The most distinctive residue at this site is an aspartate, the only acidic side chain on a largely helical surface of arginines and hydrophobic patches. It belongs to the target, the XRE-family helix-turn-helix domain of a DNA-binding transcriptional regulator from Actinomycetes, and the binder is a nanobody. All structures and effects below are model predictions, plausible but untested by experiment.

Target: MSRVRAAQLPPVAVRRSIRRRANASLRDMGLTLGVSPMTVLRWEHGTSEPRLENAIAYRRLLDALHEATR

Starting nanobody: QVQLVESGGGSVQAGGSLRLSCAASGQTRSLSTVGWFRQAPGKEREGVAALFVTINVRYYADSVKGRFTVSLDNAKNTVYLQMNSLKPEDTALYYCAANLEGYSGDDDFDDIVYWGQGTQVTVSA

Co-folded model of the target and the binder:
């Protein structure tokens, strides 16, 4: 079941850390994912959860940023 | 005032290629992220590609991955979208959008995004 695994996200604190290490703003994330910066902020604080398709896209973006800043 | 001007649109047959340009001017800060979006008649605008400038990360919608490539010419402040293996479903008005590096810290919640006027791409069967 690769789509469910592709939607698995790291812990919320790790999400923020990956973004900050990449020097990416909430606006940068929102533009890229097609959601508001407020939505990204809520995902980083764990006050909302992305649905399957958004979770897949968000996971892929986080993986790419993490790899680029290794 | 920041201006984004798209160019390079046109008509091509399926299987063809086009290269779109998005020239940025009037900014006093570097580009942070640039995105390409498209909107076909009667449909919602959708994201196509993005470039995180500082770390050179490229992101693509599944529908265009492997066919489209985003890049930046820093000297000209111009972002390109190379579109190969074009299909009729790629027909749309294509927009670029950009964020600039901000004045404030990481958690600045500023919703300002600059948009171009769009350039038409038409792909015939």
């Amino acid at each position: 079941m690769s789509r469910v695994r592709a939607a698995q996200l790291p812990p919320v604190a790790v999400r923020r850390s990956i973004r900050r290490r990449a020097n990416a703003s909430l606006r940068d994330m929102g533009l890229t994912l097609g959601v508001s910066p407020m939505t990204v902020l809520r995902w980083e604080h764990g006050t909302s959860e992305p649905r399957l398709e958004n979770a897949i896209a968000y996971r892929r973006l986080l993986d790419a940023l993490h790899e680029a800043t290794r | 005032q920041v201006q984004l001007v798209e160019s390079g649109g046109g008509s091509v047959q399926a299987g063809g290629s086009l290269r779109l340009s998005c020239a940025a001017s009037g900014q006093t800060r570097s580009l942070s992220t640039v995105g390409w979006f498209r909107q076909a008649p009667g449909k919602e605008r959708e994201g196509v590609a993005a470039l995180f400038v500082t770390i050179n990360v490229r992101y693509y919608a599944d529908s265009v991955k492997g066919r489209f490539t985003v890049s930046l010419d820093n000297a000209k402040n111009t972002v390109y979208l190379q579109m190969n293996s074009l299909k009729p479903e790629d027909t749309a008005l294509y927009y670029c959008a950009a964020n600039l590096e901000g004045y404030s810290g990481d958690d600045d919640f500023d919703d300002i995004v600059y948009w171009g006027q769009g350039t038409q791409v038409t792909v015939s069967a």

Numbering runs sequentially along each chain, without an antibody scheme.

## Mutant 1: position 109

Changing phenylalanine 109 to isoleucine in CDR3 should make binding tighter than in the starting design. The side chain moves from target Met38 to Leu41, while binder Asp106 gives up two salt bridges and gains a backbone hydrogen bond to target Leu26. The smaller residue may let the loop settle differently. This becomes the current lead.

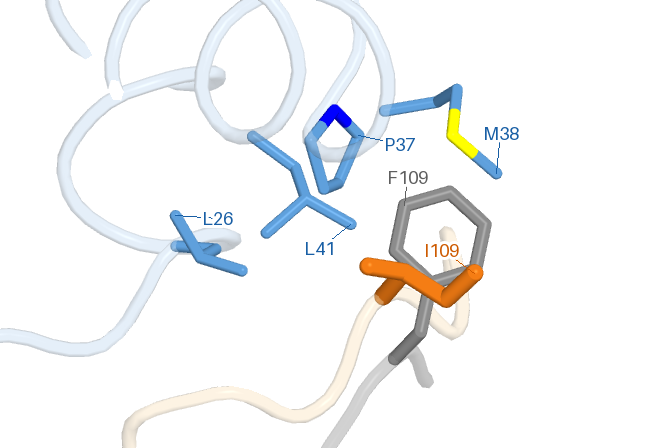
Phenylalanine 109 to isoleucine, with the old side chain gray, the new one orange, and target Leu26, Pro37, Met38 and Leu41 blue. The close-ups each come from a single predicted structure, whose polar contacts are dashed; the description keeps to bonds found in a majority of the models.

## Mutant 2: position 108

There is reason to expect that aspartate 108 to proline, in CDR3, strengthens binding. A salt bridge to target Arg27 gives way to packing against Leu26, Pro37, Met38 and Leu41. A compact nonpolar ring probably suits that hydrophobic patch, and proline also stiffens the loop. The change is kept.

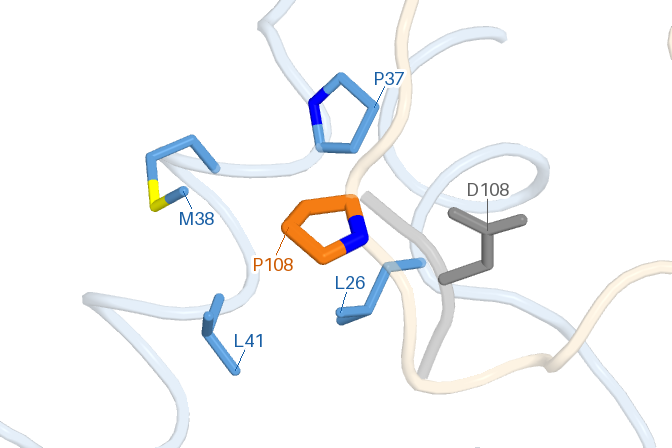
Aspartate 108 to proline, overlaid near target Leu26, Pro37, Met38 and Leu41.

## Mutant 3: positions 59 and 100

Relative to the current lead, tyrosine 59 to alanine (CDR2) with leucine 100 to threonine (CDR3) seems to strongly disfavor the complex. Tyrosine covers target Thr32, Ala57, Arg60 and Leu61, whereas alanine only grazes Thr32. Position 100 has little contact to lose, so I suspect the missing ring, though the changes are not separated. Both are dropped.

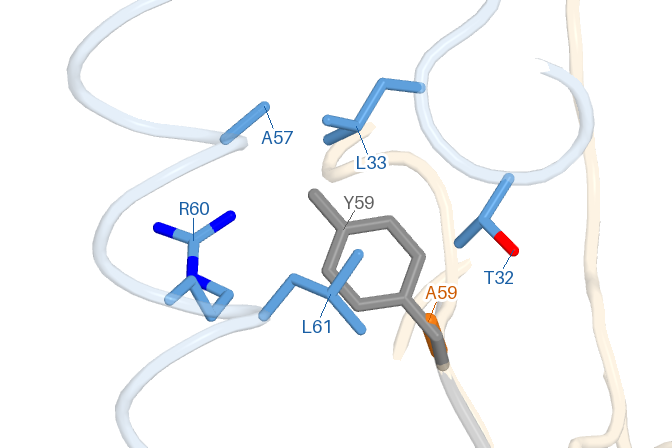
Tyrosine 59 to alanine beside target Thr32, Ala57, Arg60 and Leu61.

## Mutant 4: position 33

Changing threonine 33 to alanine in CDR1 should make binding much weaker. Alanine still touches target Asp28 but cannot hydrogen bond to it, which likely leaves the carboxylate short of a partner. Threonine stays.

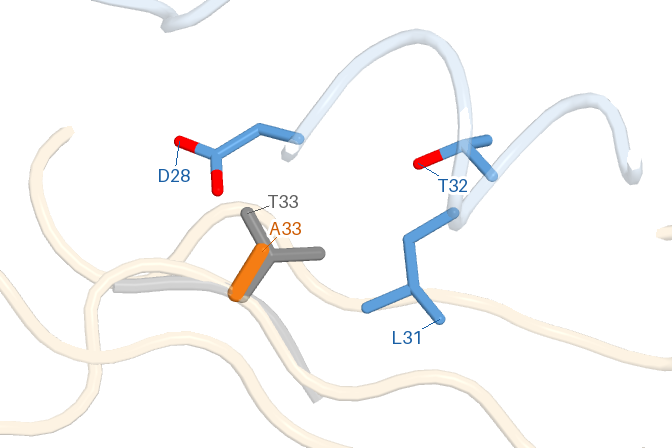
Threonine 33 to alanine beside target Asp28, Leu31 and Thr32.

## Mutant 5: positions 103 and 108

Expect weaker binding from tyrosine 103 to arginine plus proline 108 to tyrosine, both in CDR3. Neither new residue holds a steady contact, so packing on target Arg27 and the hydrophobic patch is lost. Tyrosine may be too large for the proline's place, and arginine brings positive charge toward a positive surface. Neither is kept.

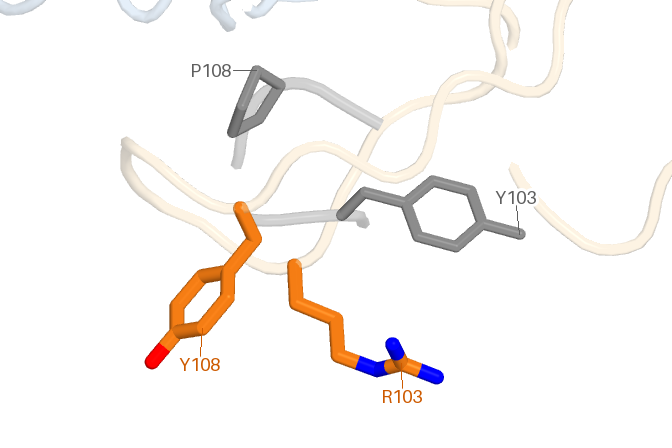
Proline 108 to tyrosine and tyrosine 103 to arginine, overlaid, with no target residue near enough to draw.

## Mutant 6: positions 55 and 99

Against the current lead, isoleucine 55 to leucine (CDR2) with asparagine 99 to arginine (CDR3) seems to disfavor the complex heavily. Leucine adds contacts with target Ala68 and Thr69. Arginine forms a salt bridge with target Asp28 but loses asparagine's hydrogen bond to the Arg27 backbone. The contacts do not explain so large a drop, and the lead stands.

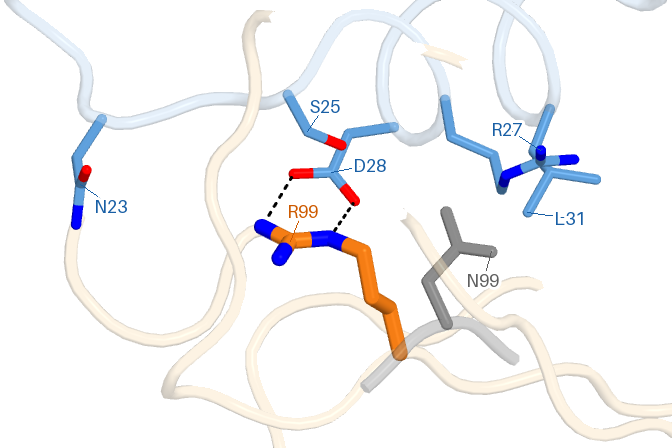
Asparagine 99 to arginine near target Ser25, Arg27 and Asp28.

## Mutant 7: positions 99, 109 and 113

Three CDR3 changes, asparagine 99 to glycine, isoleucine 109 to serine and valine 113 to isoleucine, should together make binding much weaker. Glycine forfeits the hydrogen bonds to target Arg27 and Asp28, and serine loses what is by now only light contact. These losses plausibly outweigh the new isoleucine's packing on target Arg27 and Leu31. The set is dropped.

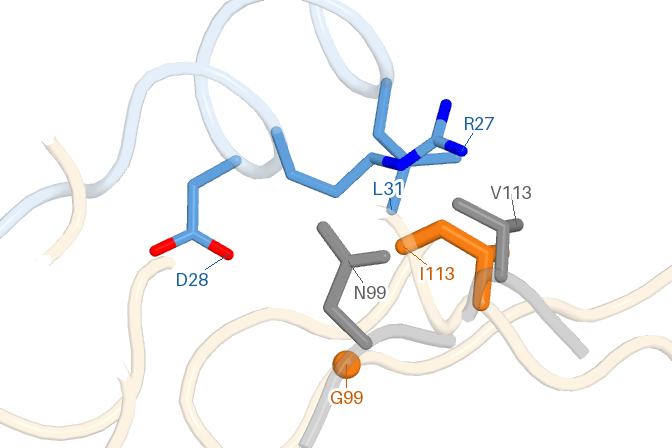
Asparagine 99 to glycine and valine 113 to isoleucine near target Arg27, Asp28 and Leu31.

## Mutant 8: position 59

There is reason to expect that tyrosine 59 to glutamine leaves binding about the same. Glutamine loses target Ala57 and Arg60 but still lies against Thr32 and Leu61. Reaching those two may matter more than being aromatic. The lead keeps tyrosine.

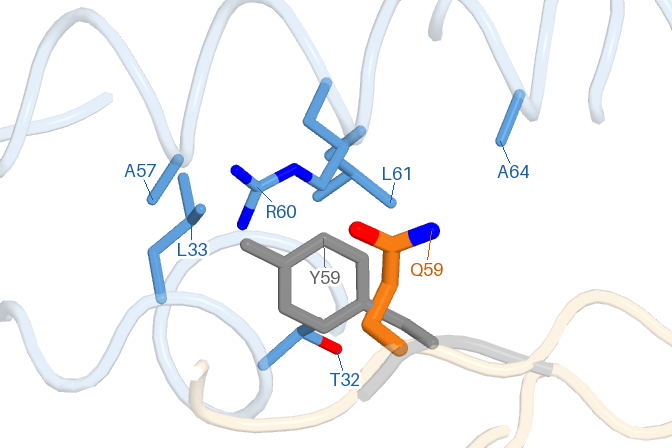
Tyrosine 59 to glutamine near target Thr32, Ala57, Arg60 and Leu61.

## Mutant 9: positions 52, 105 and 113

Relative to the current lead, phenylalanine 52 to isoleucine (CDR2), glycine 105 to proline and valine 113 to isoleucine (both CDR3) seem to favor the complex. Proline retains the backbone hydrogen bonds to target Arg19 and Leu26 and adds packing on Ser25, perhaps steadying the loop. Binder Ile113 sits more fully against target Leu31.

There are losses too. Binder Ile52 touches only target Asp28, giving up Ala24, Thr32, Leu61 and Leu65, and binder Asn99 shifts from Arg27 and Asp28 to Leu31. No single change can claim the gain, and all three carry forward.

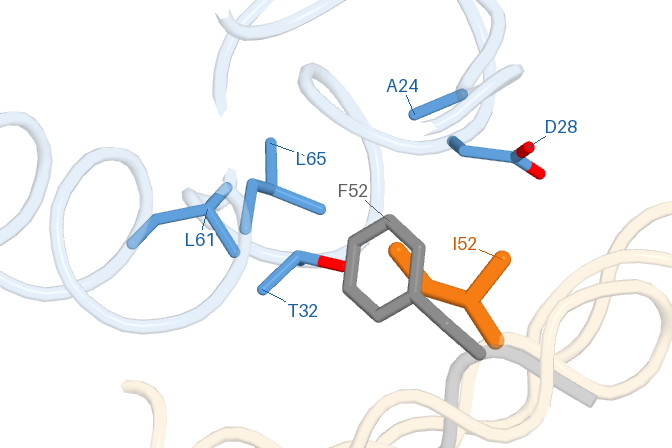
Phenylalanine 52 to isoleucine among target Ala24, Asp28, Thr32, Leu61 and Leu65.

## Mutant 10: positions 100 and 110

Adding leucine 100 to glutamate and aspartate 110 to glutamate in CDR3 should tighten binding. Position 100 loses a backbone hydrogen bond to target Arg27, position 110 stays against target Pro37, and binder Asp107 gains a salt bridge with Arg27. Extra negative charge may suit this arginine-rich face even without direct contact. Both join the lead.

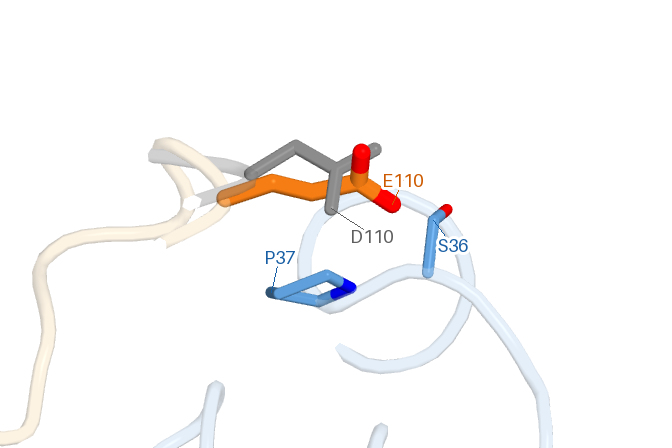
Aspartate 110 to glutamate beside target Ser36 and Pro37.

## Mutant 11: position 99

There is reason to expect much weaker binding from asparagine 99 to threonine. Contact with target Leu31 fades, and binder Ile55 comes away from target Asn23 and Ala24. Asparagine may help position the surrounding loops, since its direct contact seems too modest to explain the drop. It stays.

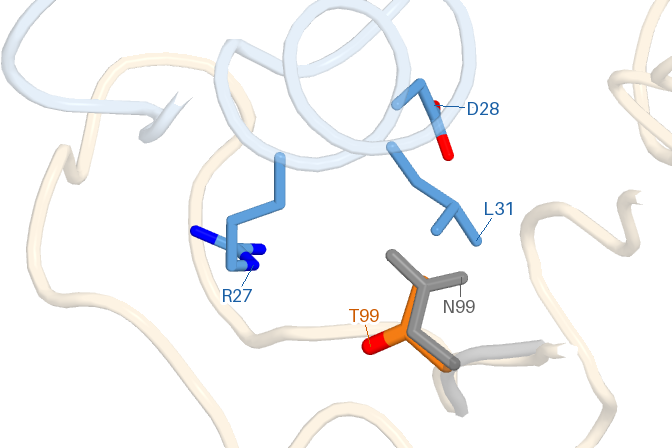
Asparagine 99 to threonine near target Arg27, Asp28 and Leu31.

## Mutant 12: position 112

Compared with the current lead, isoleucine 112 to glycine in CDR3 seems to disfavor the complex. The isoleucine has no lasting target contact, and glycine adds a backbone hydrogen bond to target Arg27. However, binder Asp107 loses its hydrogen bond and salt bridge to that arginine, so isoleucine may support the loop's shape. It is retained.

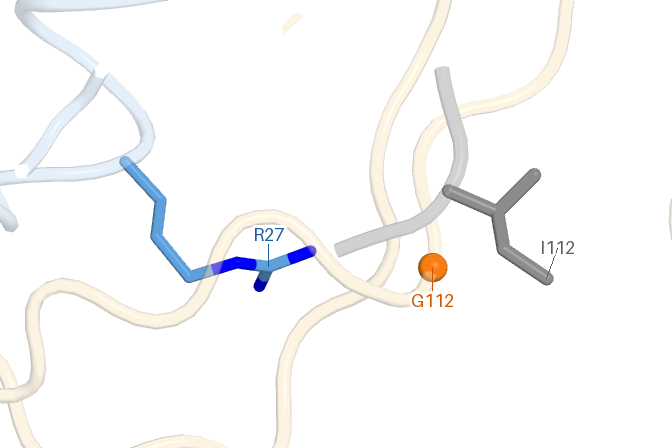
Isoleucine 112 to glycine beside target Arg27.

## Mutant 13: positions 99, 105 and 107

Combining asparagine 99 to arginine, proline 105 to histidine and aspartate 107 to tyrosine should weaken binding greatly. The model cannot place this mutant reliably, so its contacts are unknown. Removing the proline against target Arg20 and Ser25 and the acid paired with Arg27, while adding positive charge, could all contribute. None is kept.

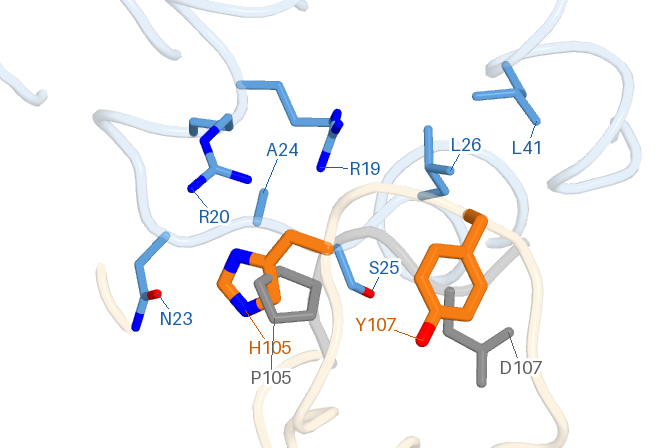
Proline 105 to histidine and aspartate 107 to tyrosine near target Arg19, Arg20, Ser25 and Leu26.

## Mutant 14: positions 58, 108 and 109

Expect much weaker binding from arginine 58 to leucine (CDR2), proline 108 to arginine and isoleucine 109 to lysine. Positions 58 and 109 only brush the target before and after. Binder Arg108 keeps target Leu41 but loses Leu26 and Met38. Two new positive charges probably fit poorly by a hydrophobic patch flanked by arginines. The lead is unchanged.

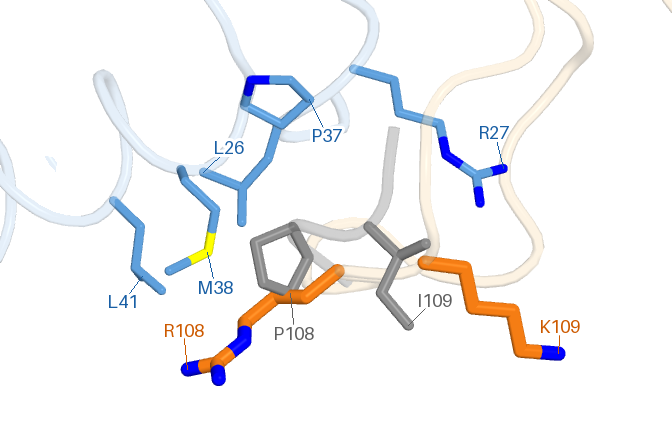
Proline 108 to arginine and isoleucine 109 to lysine near target Leu26, Arg27, Met38 and Leu41.

## Mutant 15: position 33

Made in the current lead, threonine 33 to alanine seems to disfavor the complex, though less severely than before. It loses the hydrogen bond to target Asp28 and packing on Leu31. Binder Asn99 regains its own hydrogen bond to Asp28, which may partly compensate. Threonine stays.

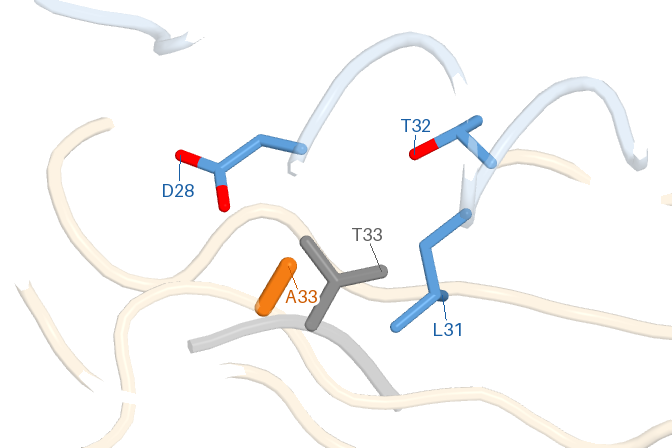
Threonine 33 to alanine near target Asp28, Leu31 and Thr32.

## Mutant 16: position 102

Changing glycine 102 to tryptophan in CDR3 should make binding much weaker. Glycine only skims target Arg27, and the mutant has no trustworthy pose. My guess is that the large ring lacks room or that the loop needs glycine's flexibility. The change is dropped.

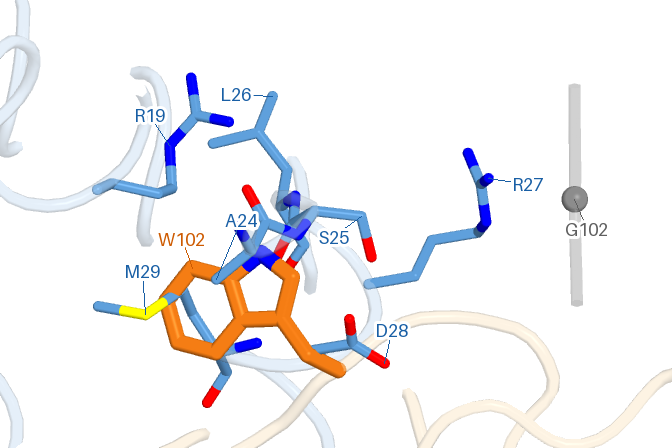
Glycine 102 to tryptophan, laid onto the earlier pose near target Ser25, Leu26, Arg27 and Asp28.

## What the predictions favor

The best design is mutant 10, with a confidently modelled interface and much stronger predicted binding than the start. It carries Ile52, Glu100, Pro105, Pro108, Ile109, Glu110 and Ile113.

Its sequence: QVQLVESGGGSVQAGGSLRLSCAASGQTRSLSTVGWFRQAPGKEREGVAALIVTINVRYYADSVKGRFTVSLDNAKNTVYLQMNSLKPEDTALYYCAANEEGYSPDDPIEDIIYWGQGTQVTVSA

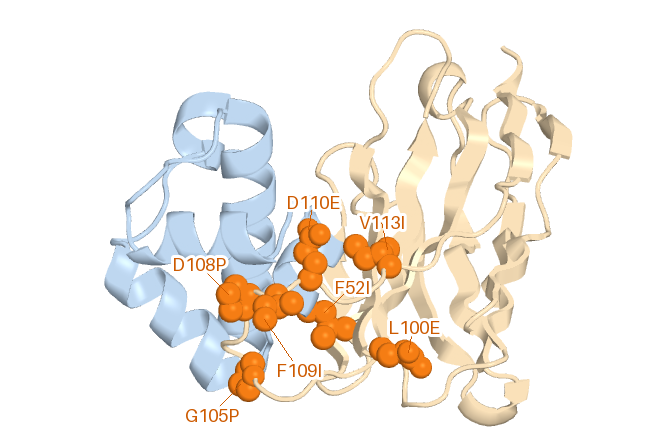
The final complex, with the target pale blue, the binder pale orange and the changed side chains as orange spheres.

The predictions favor an acidic, well-shaped CDR3. Binder Asp106 pairs with target Arg16, Arg19 and Arg20, while Asp107 and Asp111 pair with Arg27. Compact nonpolar residues suit the packing sites, with binder Pro108 on target Leu26, Met38 and Leu41, Pro105 on Arg20 and Ser25, and Ile113 on Leu31. Outside that loop, target Asp28 wants hydroxyl partners, supplied by binder Ser32 and Thr33, and framework Asp62 pairs with target Arg60. Binder position 59 appears to need enough length to reach target Thr32 and Leu61.

The models also favor keeping binder Asn99, Gly102 and Ile112, despite their modest or absent target contacts. Avoid removing the hydroxyl at 33, and be wary of bulk at 102 or 108 and of new positive charge in CDR3, which appears only in mutants predicted to bind more weakly.